Target, an HPt domain-containing protein from Roseivivax: MIDTKRISELRAELGSECFAEVAALFMADLESALGTIDPARADAVAQFHLVKGLALNLGFRDFAQLCSRIEAKDASAEDINALNRLYSTSKDALVPYLRSGDEGA

Starting binder, an 83-residue minibinder: MKRESAERIRRFISKQLDRIEKGEEVSPQSLELLLQVMYAAVRFLGFSKDFARRMLEFVDRYEFEDPVAAEELRKKLEKIIKQ

Predicted structure:
């Protein structure tokens, strides 16, 4: 689901408080992008690429893989629904790491 | 976004730019992370023209693994500087 080793490395680089602020910023950006993404637009590939990049920074490995699969084809409404569900699961898995520097370690 | 959170993010960016401008060596992974933080930050936070110029120099100095995010960030920074 998420790459916990990557998350620990990023917390060490950013500091635990700054990581929480940056993670919240990335999640707000992802949520906004997911709510407005339109696979029929000419810039849809760029939007999935942006979302994939933000997901990889948060360690959302499975989410990023799904973004890549969707990028490689015409996206459908079911693909967007699957992405939203996987985001929710990935976000839930991240929450313990945002509260404490040693949670899950 | 809360003002305190925005200031912490701006301070983080400024500190990383200070290190780079002093000539400290920064790993490719750290450069990519800074790019992604800047790109997200310009969508939600305000930046002065002077701060935006510093960020644009960073974007122009390096070749990034995510060239789409780098180009989109460049466009936003140029708009801030010209306004």
């Amino acid at each position: 689901m998420i790459d916990t080793k990557r998350i620990s490395e990023l917390r060490a680089e950013l500091g635990s408080e700054c990581f929480a602020e940056v993670a919240a910023l990335f999640m707000a950006d992802l949520e906004s992008a997911l709510g407005t993404i339109d696979p029929a637009r000419a810039d849809a590939v760029a939007q999935f690429h942006l979302v994939k990049g933000l997901a990889l920074n948060l360690g959302f490995r499975d989410f990023a893989q799904l973004c890549s699969r969707i990028e490689a084809k015409d996206a459908s409404a079911e693909d967007i629904n699957a992405l939203n569900r996987l985001y929710s699961t990935s976000k839930d898995a991240l929450v313990p790491y945002l509260r404490s520097g040693d949670e899950g370690a | 976004m809360k003002r305190e959170s925005a200031e912490r993010i701006r301070r983080f960016i400024s500190k990383q730019l200070d290190r780079i401008e002093k000539g400290e060596e920064v790993s490719p992974q750290s450069l990519e992370l800074l790019l992604q933080v800047m790109y997200a930050a310009v969508r939600f936070l305000g930046f002065s023209k002077d701060f935006a110029r510093r960020m644009l120099e960073f974007v122009d100095r390096y070749e990034f693994e995510d060239p789409v995010a780098a180009e989109e960030l460049r466009k936003k920074l140029e708009k801030i500087i010209k306004q």

The site was mostly helical. It combined hydrophobic target residues (L10, L14, C18, V22, L25, F26) with acidic ones (E13, E17, E21, D29), and extended to H49, L50, L54 and N57. The starting binder, the first baseline, engaged it mainly through helices 1 and 2. All structures and binding effects reported here were computed, not measured in a laboratory.

## Design 1: A41L+R43I

Under A41L+R43I, the predicted interaction was strongly disfavoured. In helix 2, A41 had grazed target L25, and R43 had formed a salt bridge with target D29. The variant could not be placed reliably on the target. Crowding at 41 or loss of the charge pair may have been responsible, and the baseline was kept.

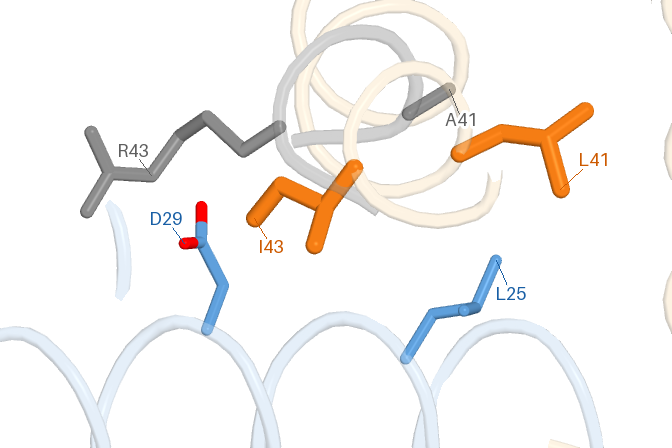
A41L+R43I near target L25 and D29, with old side chains gray, new ones orange and target residues blue. In every panel, a dashed line is a polar contact in that particular model; the text counts only contacts that most of the models share.

## Design 2: A41P+F44Y

Owing to A41P+F44Y, the modelled complex weakened sharply. Binder F44 had rested against target L25, A28 and D29, but no dependable binding arrangement emerged for the variant. Proline may have distorted helix 2, although the added tyrosine hydroxyl could also have contributed. Neither replacement was retained.

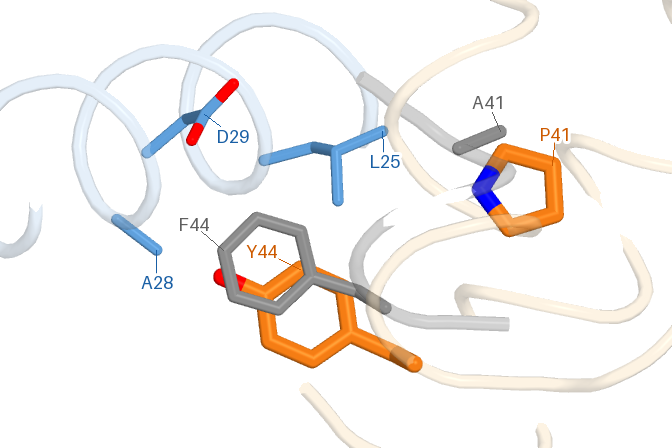
A41P+F44Y laid onto the earlier design's pose, near target L25, A28 and D29.

## Design 3: V37T+R43K

For V37T+R43K, predicted affinity was similar to that of the baseline, which stayed in place. Threonine, close to valine in shape, preserved the helix 2 contact with target V22. Lysine kept the positive charge and the salt bridge to target D29.

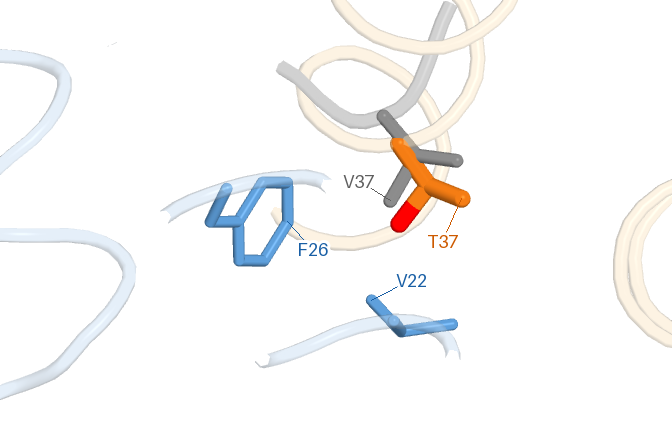
V37T beside target V22 and F26.

## Design 4: R8I+A40S

R8I+A40S stabilized the modelled complex and became the baseline. In helix 1, I8 exchanged arginine's salt bridges with target E17 and E21 for packing against those residues and C18. In helix 2, S40 kept alanine's contacts with target L25 and F26 and added a hydrogen bond to D29, while binder V37 reached target F26. The small hydroxyl plausibly suited this border between hydrophobic and acidic surface, but either replacement could have supplied the gain.

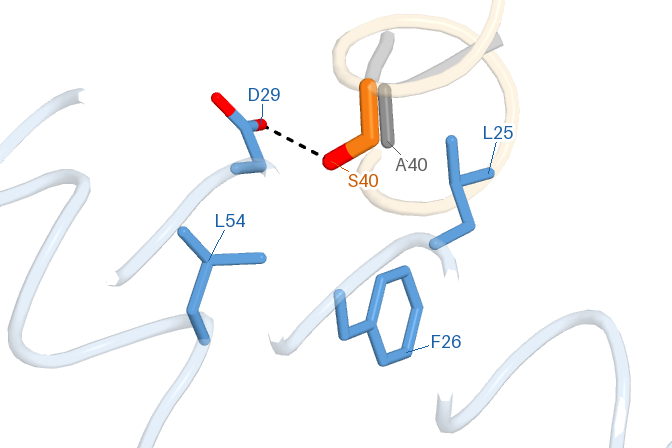
A40S with target L25, F26, D29 and L54.

## Design 5: Q29N+L33A

Due to Q29N+L33A, the predicted interaction was undermined, and the pair was dropped. In helix 2, L33 had nestled among target L10, E13, L14 and F26, whereas alanine only brushed L10 and E13. N29 lost a marginal contact with target R6. The lost hydrophobic packing was the likelier cause, and a new hydrogen bond from binder Q36 to target N57 did not compensate.

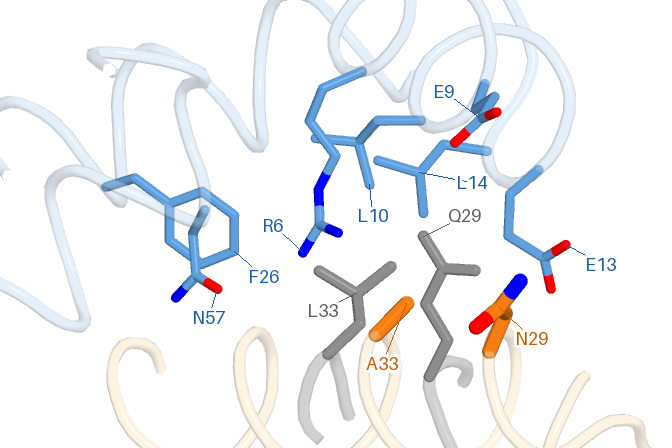
Q29N+L33A near target R6, L10, E13, L14 and F26.

## Design 6: R43K+F44I

Under R43K+F44I, the predicted interaction was favoured, and both replacements were carried forward. K43 held the salt bridge to target D29, and I44 met the same target residues as phenylalanine: L25, A28 and D29. Binder V68, in helix 4, gained contact with target L50. Because R43K had brought no gain in design 3, a better fit of the compact isoleucine was a reasonable, though unproven, explanation.

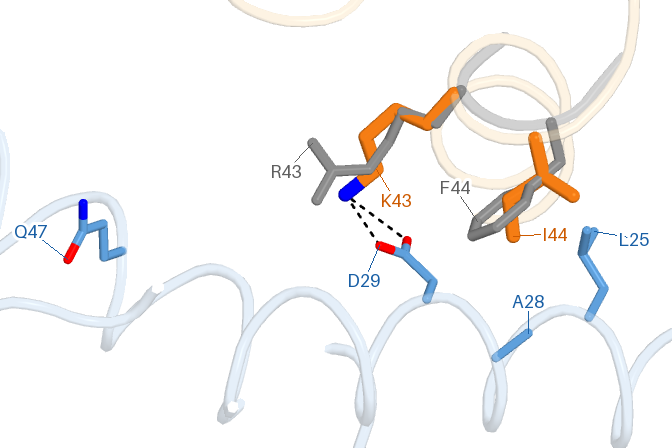
R43K+F44I against target L25, A28 and D29.

## Design 7: F12W+V68I

Owing to F12W+V68I, the modelled complex strengthened, giving a new baseline. W12 in helix 1 still lay against target L14 and C18, and I68 in helix 4 against target A46, H49 and L50. Binder S5 and V37 picked up packing on target E21 and V22, respectively. The larger side chains may have covered the same surfaces more fully, though their contributions were not separated.

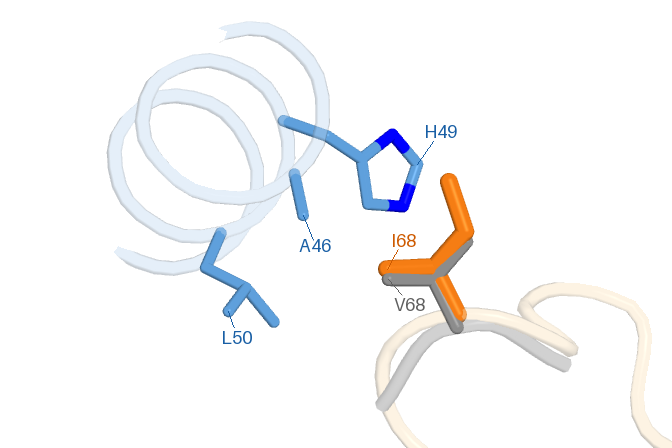
V68I against target A46, H49 and L50.

## Design 8: V37I+I44K

For V37I+I44K, predicted affinity was far lower than for the baseline, which was kept. I37 preserved valine's contacts with target V22 and F26, but K44 touched only target L25, giving up A28 and D29. Binder L33, Q36 and S40 also lost packing against target L14, L54 and D29, respectively. Extra bulk at 37 or a charge beside target L25 may have unseated helix 2.

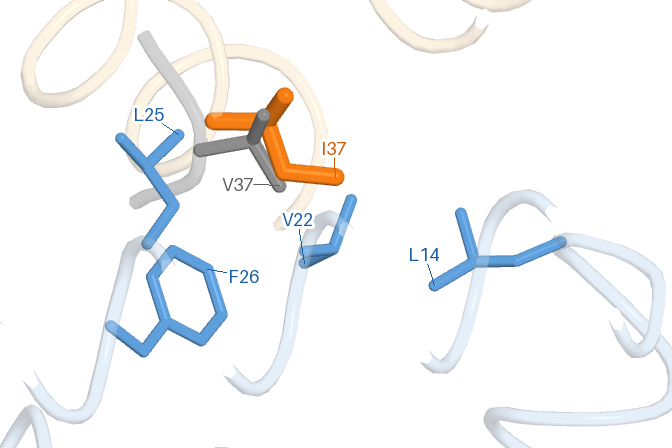
V37I among target L14, V22, L25 and F26.

## Design 9: Y62E+A69L

Y62E+A69L stabilized the modelled complex and was adopted as the baseline. Loop position 62 made no lasting target contact before or after. In helix 4, L69 settled against target L50, which alanine had scarcely reached, while binder Y39 and I68 withdrew from it. The leucine pairing was the more evident explanation, although an indirect effect of E62 remained possible.

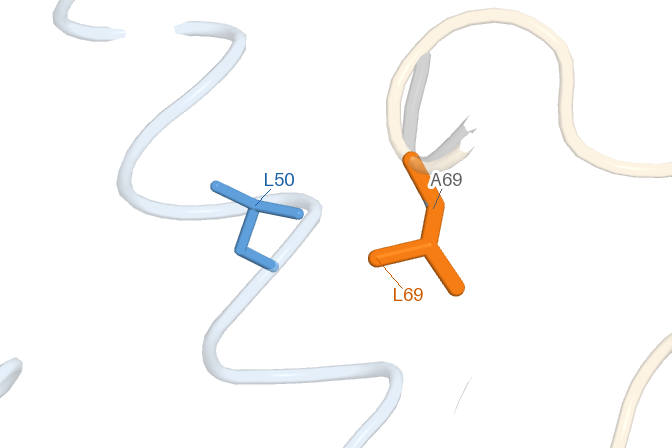
A69L beside target L50.

## Design 10: I8V+I44P

Due to I8V+I44P, the predicted interaction was essentially undisturbed, and the baseline stood. V8 retained the contacts with target E17, C18 and E21. P44 kept only a light touch on target L25, and binder K43 lost its salt bridge to target D29, while binder Y39 regained target L50. The contacts did not explain why these losses cost so little.

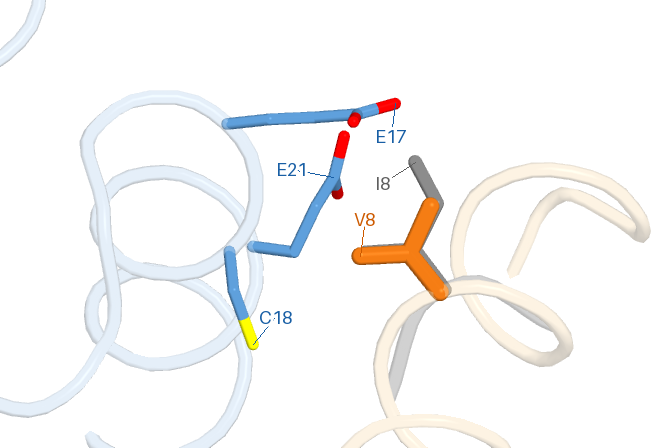
I8V against target E17, C18 and E21.

## Design 11: Q36P+K43F

Under Q36P+K43F, the predicted interaction was strongly disfavoured, and neither replacement was kept. P36 still touched target F26 but exchanged L54 for N57. F43 could not form a salt bridge and only skimmed target D29 and S32. New contacts from binder S27 and Q29 to target E13 did not offset this. Since design 10 had tolerated losing the bridge, proline within helix 2 or an aromatic ring beside the acid seemed likelier causes.

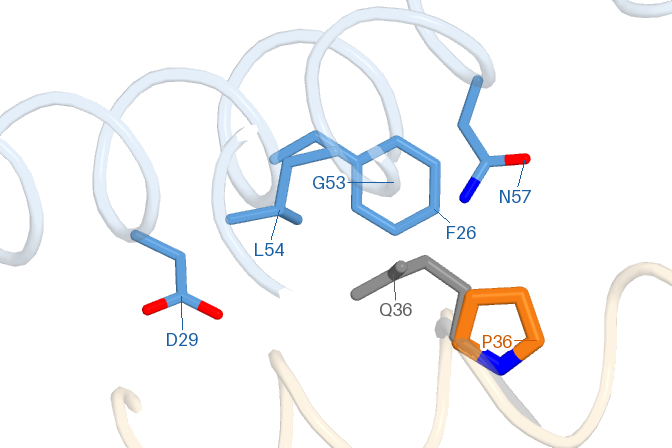
Q36P near target F26, L54 and N57.

## Design 12: I9V+K43R

With I9V+K43R, the modelled complex stayed about as stable as before, and the baseline was retained. The shorter V9 in helix 1 kept target E21 but no longer reached L25. R43 maintained the salt bridge to target D29 and added a hydrogen bond to S32, and binder Y39 touched target L50. These changes may have been minor or may have cancelled.

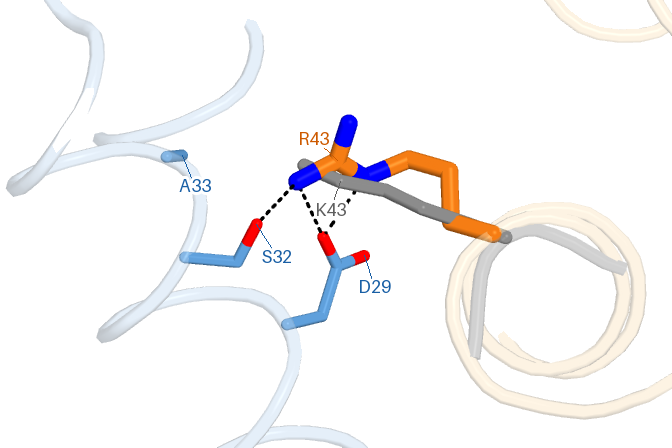
K43R near target D29, S32 and A33.

## Design 13: L45V+L69F

For L45V+L69F, predicted affinity was lower than for the baseline, so both were discarded. In the loop after helix 2, valine largely gave up leucine's packing against target L25. F69 spread from target L50 to G53 and L54, while binder Q36 traded target L54 for a hydrogen bond to N57. The shortened loop residue or competition from the ring may have outweighed the added contacts.

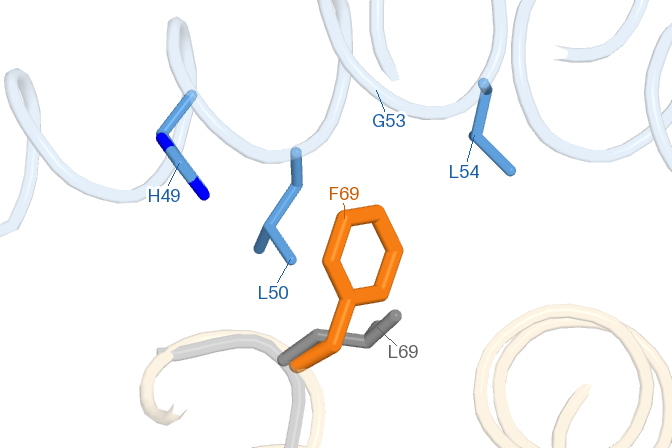
L69F with target H49, L50, G53 and L54.

## Design 14: E7R+I8T

E7R+I8T left the modelled complex about unchanged and was not carried forward. Position 7 in helix 1 had no persistent target contact with either charge. T8 lost target E17 but kept C18 and E21, suggesting that a short, branched side chain sufficed there even when polar.

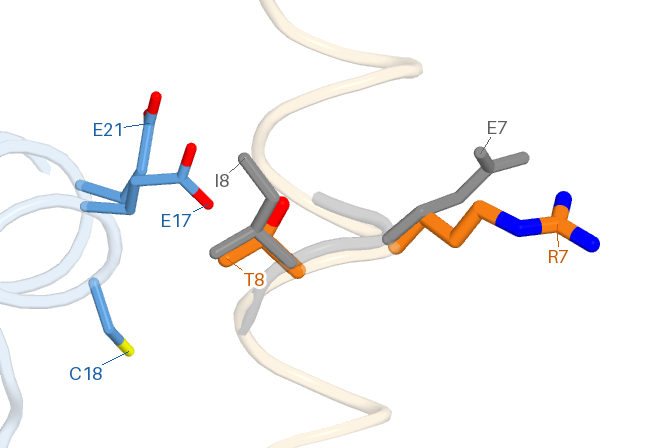
E7R+I8T near target E17, C18 and E21.

## Design 15: R11G+K43R

Due to R11G+K43R, the predicted interaction was largely undisturbed, and the baseline remained. Position 11 in helix 1 stayed clear of the target as either residue. R43 kept the salt bridge and added hydrogen bonds to target S32 and the D29 backbone. As in design 12, the extra bonding brought no net gain.

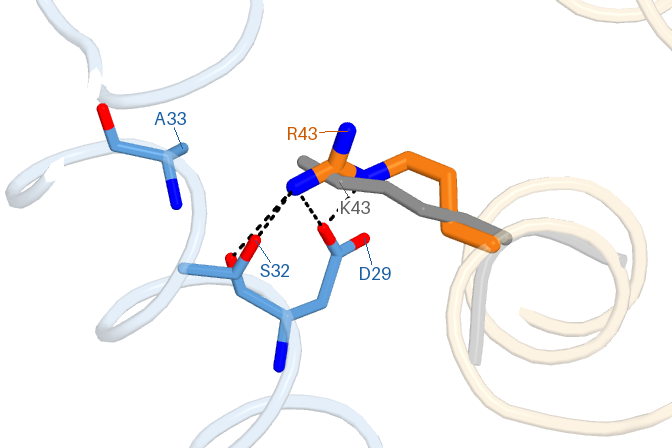
K43R alongside target D29, S32 and A33.

## Design 16: S40L+L45V

Under S40L+L45V, the predicted interaction was heavily disfavoured, and the pair was dropped. L40 still contacted target L25, F26 and D29 but could not hydrogen-bond to D29, and V45 lost target L25. Binder L33 and Q36 both left target F26, and new hydrogen bonds from binder W12 and Q36 did not compensate. The decline exceeded that of design 13, which shared L45V, suggesting that leucine was too bulky at 40.

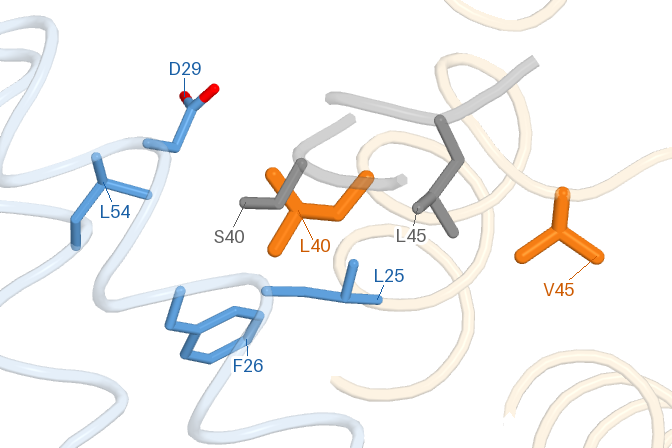
S40L+L45V near target L25, F26, D29 and L54.

## Design 17: Q36D+L45Q

Owing to Q36D+L45Q, the modelled complex weakened markedly, leaving the baseline in place. D36 kept target F26 and hydrogen-bonded to N57 but lost L54. Q45 parted from target L25, and binder I44 slipped off target A28 and D29. A charge beside F26 and a polar replacement for the loop leucine could each have been costly.

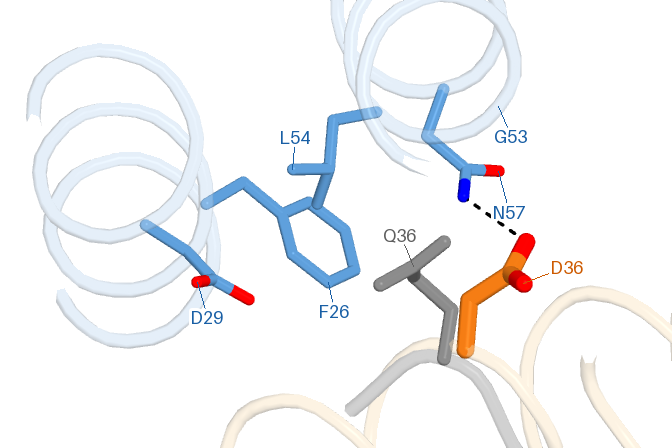
Q36D with target F26, D29, L54 and N57.

## Design 18: S30E+D66V

For S30E+D66V, predicted affinity was lower than for the baseline, and neither replacement was retained. In helix 2, S30 had hydrogen-bonded to target E13, which glutamate barely approached, perhaps because like charges repel. In the loop before helix 4, valine lost aspartate's hydrogen bond and most of its contact with target H49.

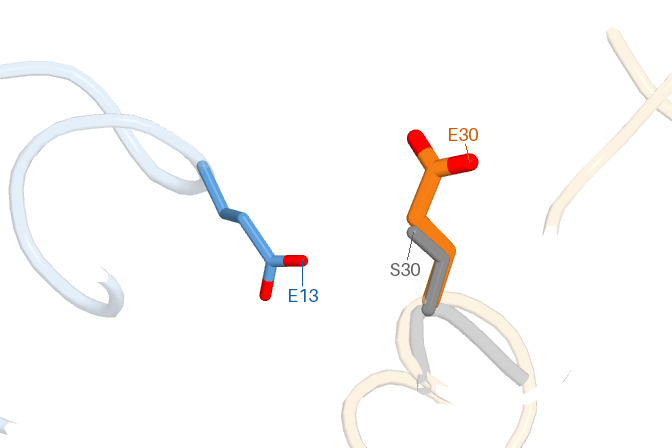
S30E beside target E13.

## Final design and target preferences

The best binder was design 9, carrying R8I+F12W+A40S+R43K+F44I+Y62E+V68I+A69L. It was predicted to bind far better than the start, with a confidently modelled interface.

Final sequence: MKRESAEIIRRWISKQLDRIEKGEEVSPQSLELLLQVMYSAVKILGFSKDFARRMLEFVDREEFEDPILAEELRKKLEKIIKQ

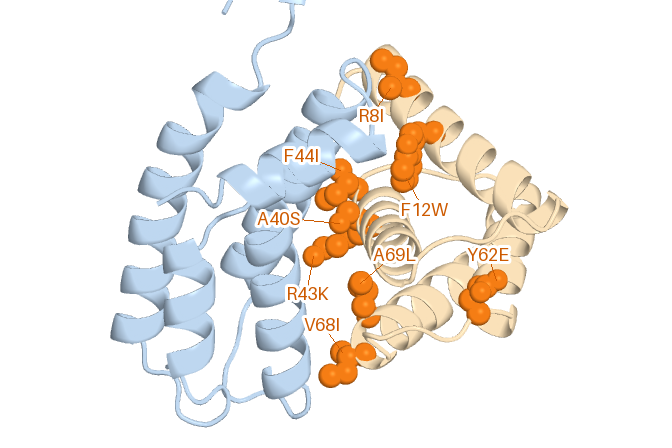
The whole final complex, with the target pale blue, the binder pale orange and side chains that differ from the start as orange spheres.

The predictions favoured hydrophobic coverage by binder W12 and L33 around target L14, V37 on target V22 and F26, I44 and L45 on target L25, and I68 and L69 at target H49 and L50. They also favoured a small hydroxyl at 40 and a positive charge at 43 facing target D29, glutamine at 36 against target F26 and L54, and hydrogen-bonding S30 and D66 for target E13 and H49. Short, branched residues served at 8, lysine and arginine were comparable at 43, and positions 7 and 11 appeared permissive.

The predictions argued against shortening L33 or L45, making 45 polar, enlarging 40 or 41, placing proline at 36 or 41, and putting acids at 30 or 36, lysine at 44 or hydrophobic residues at 43 or 66. Because every replacement was tested in a pair, these single-position preferences remained inferences.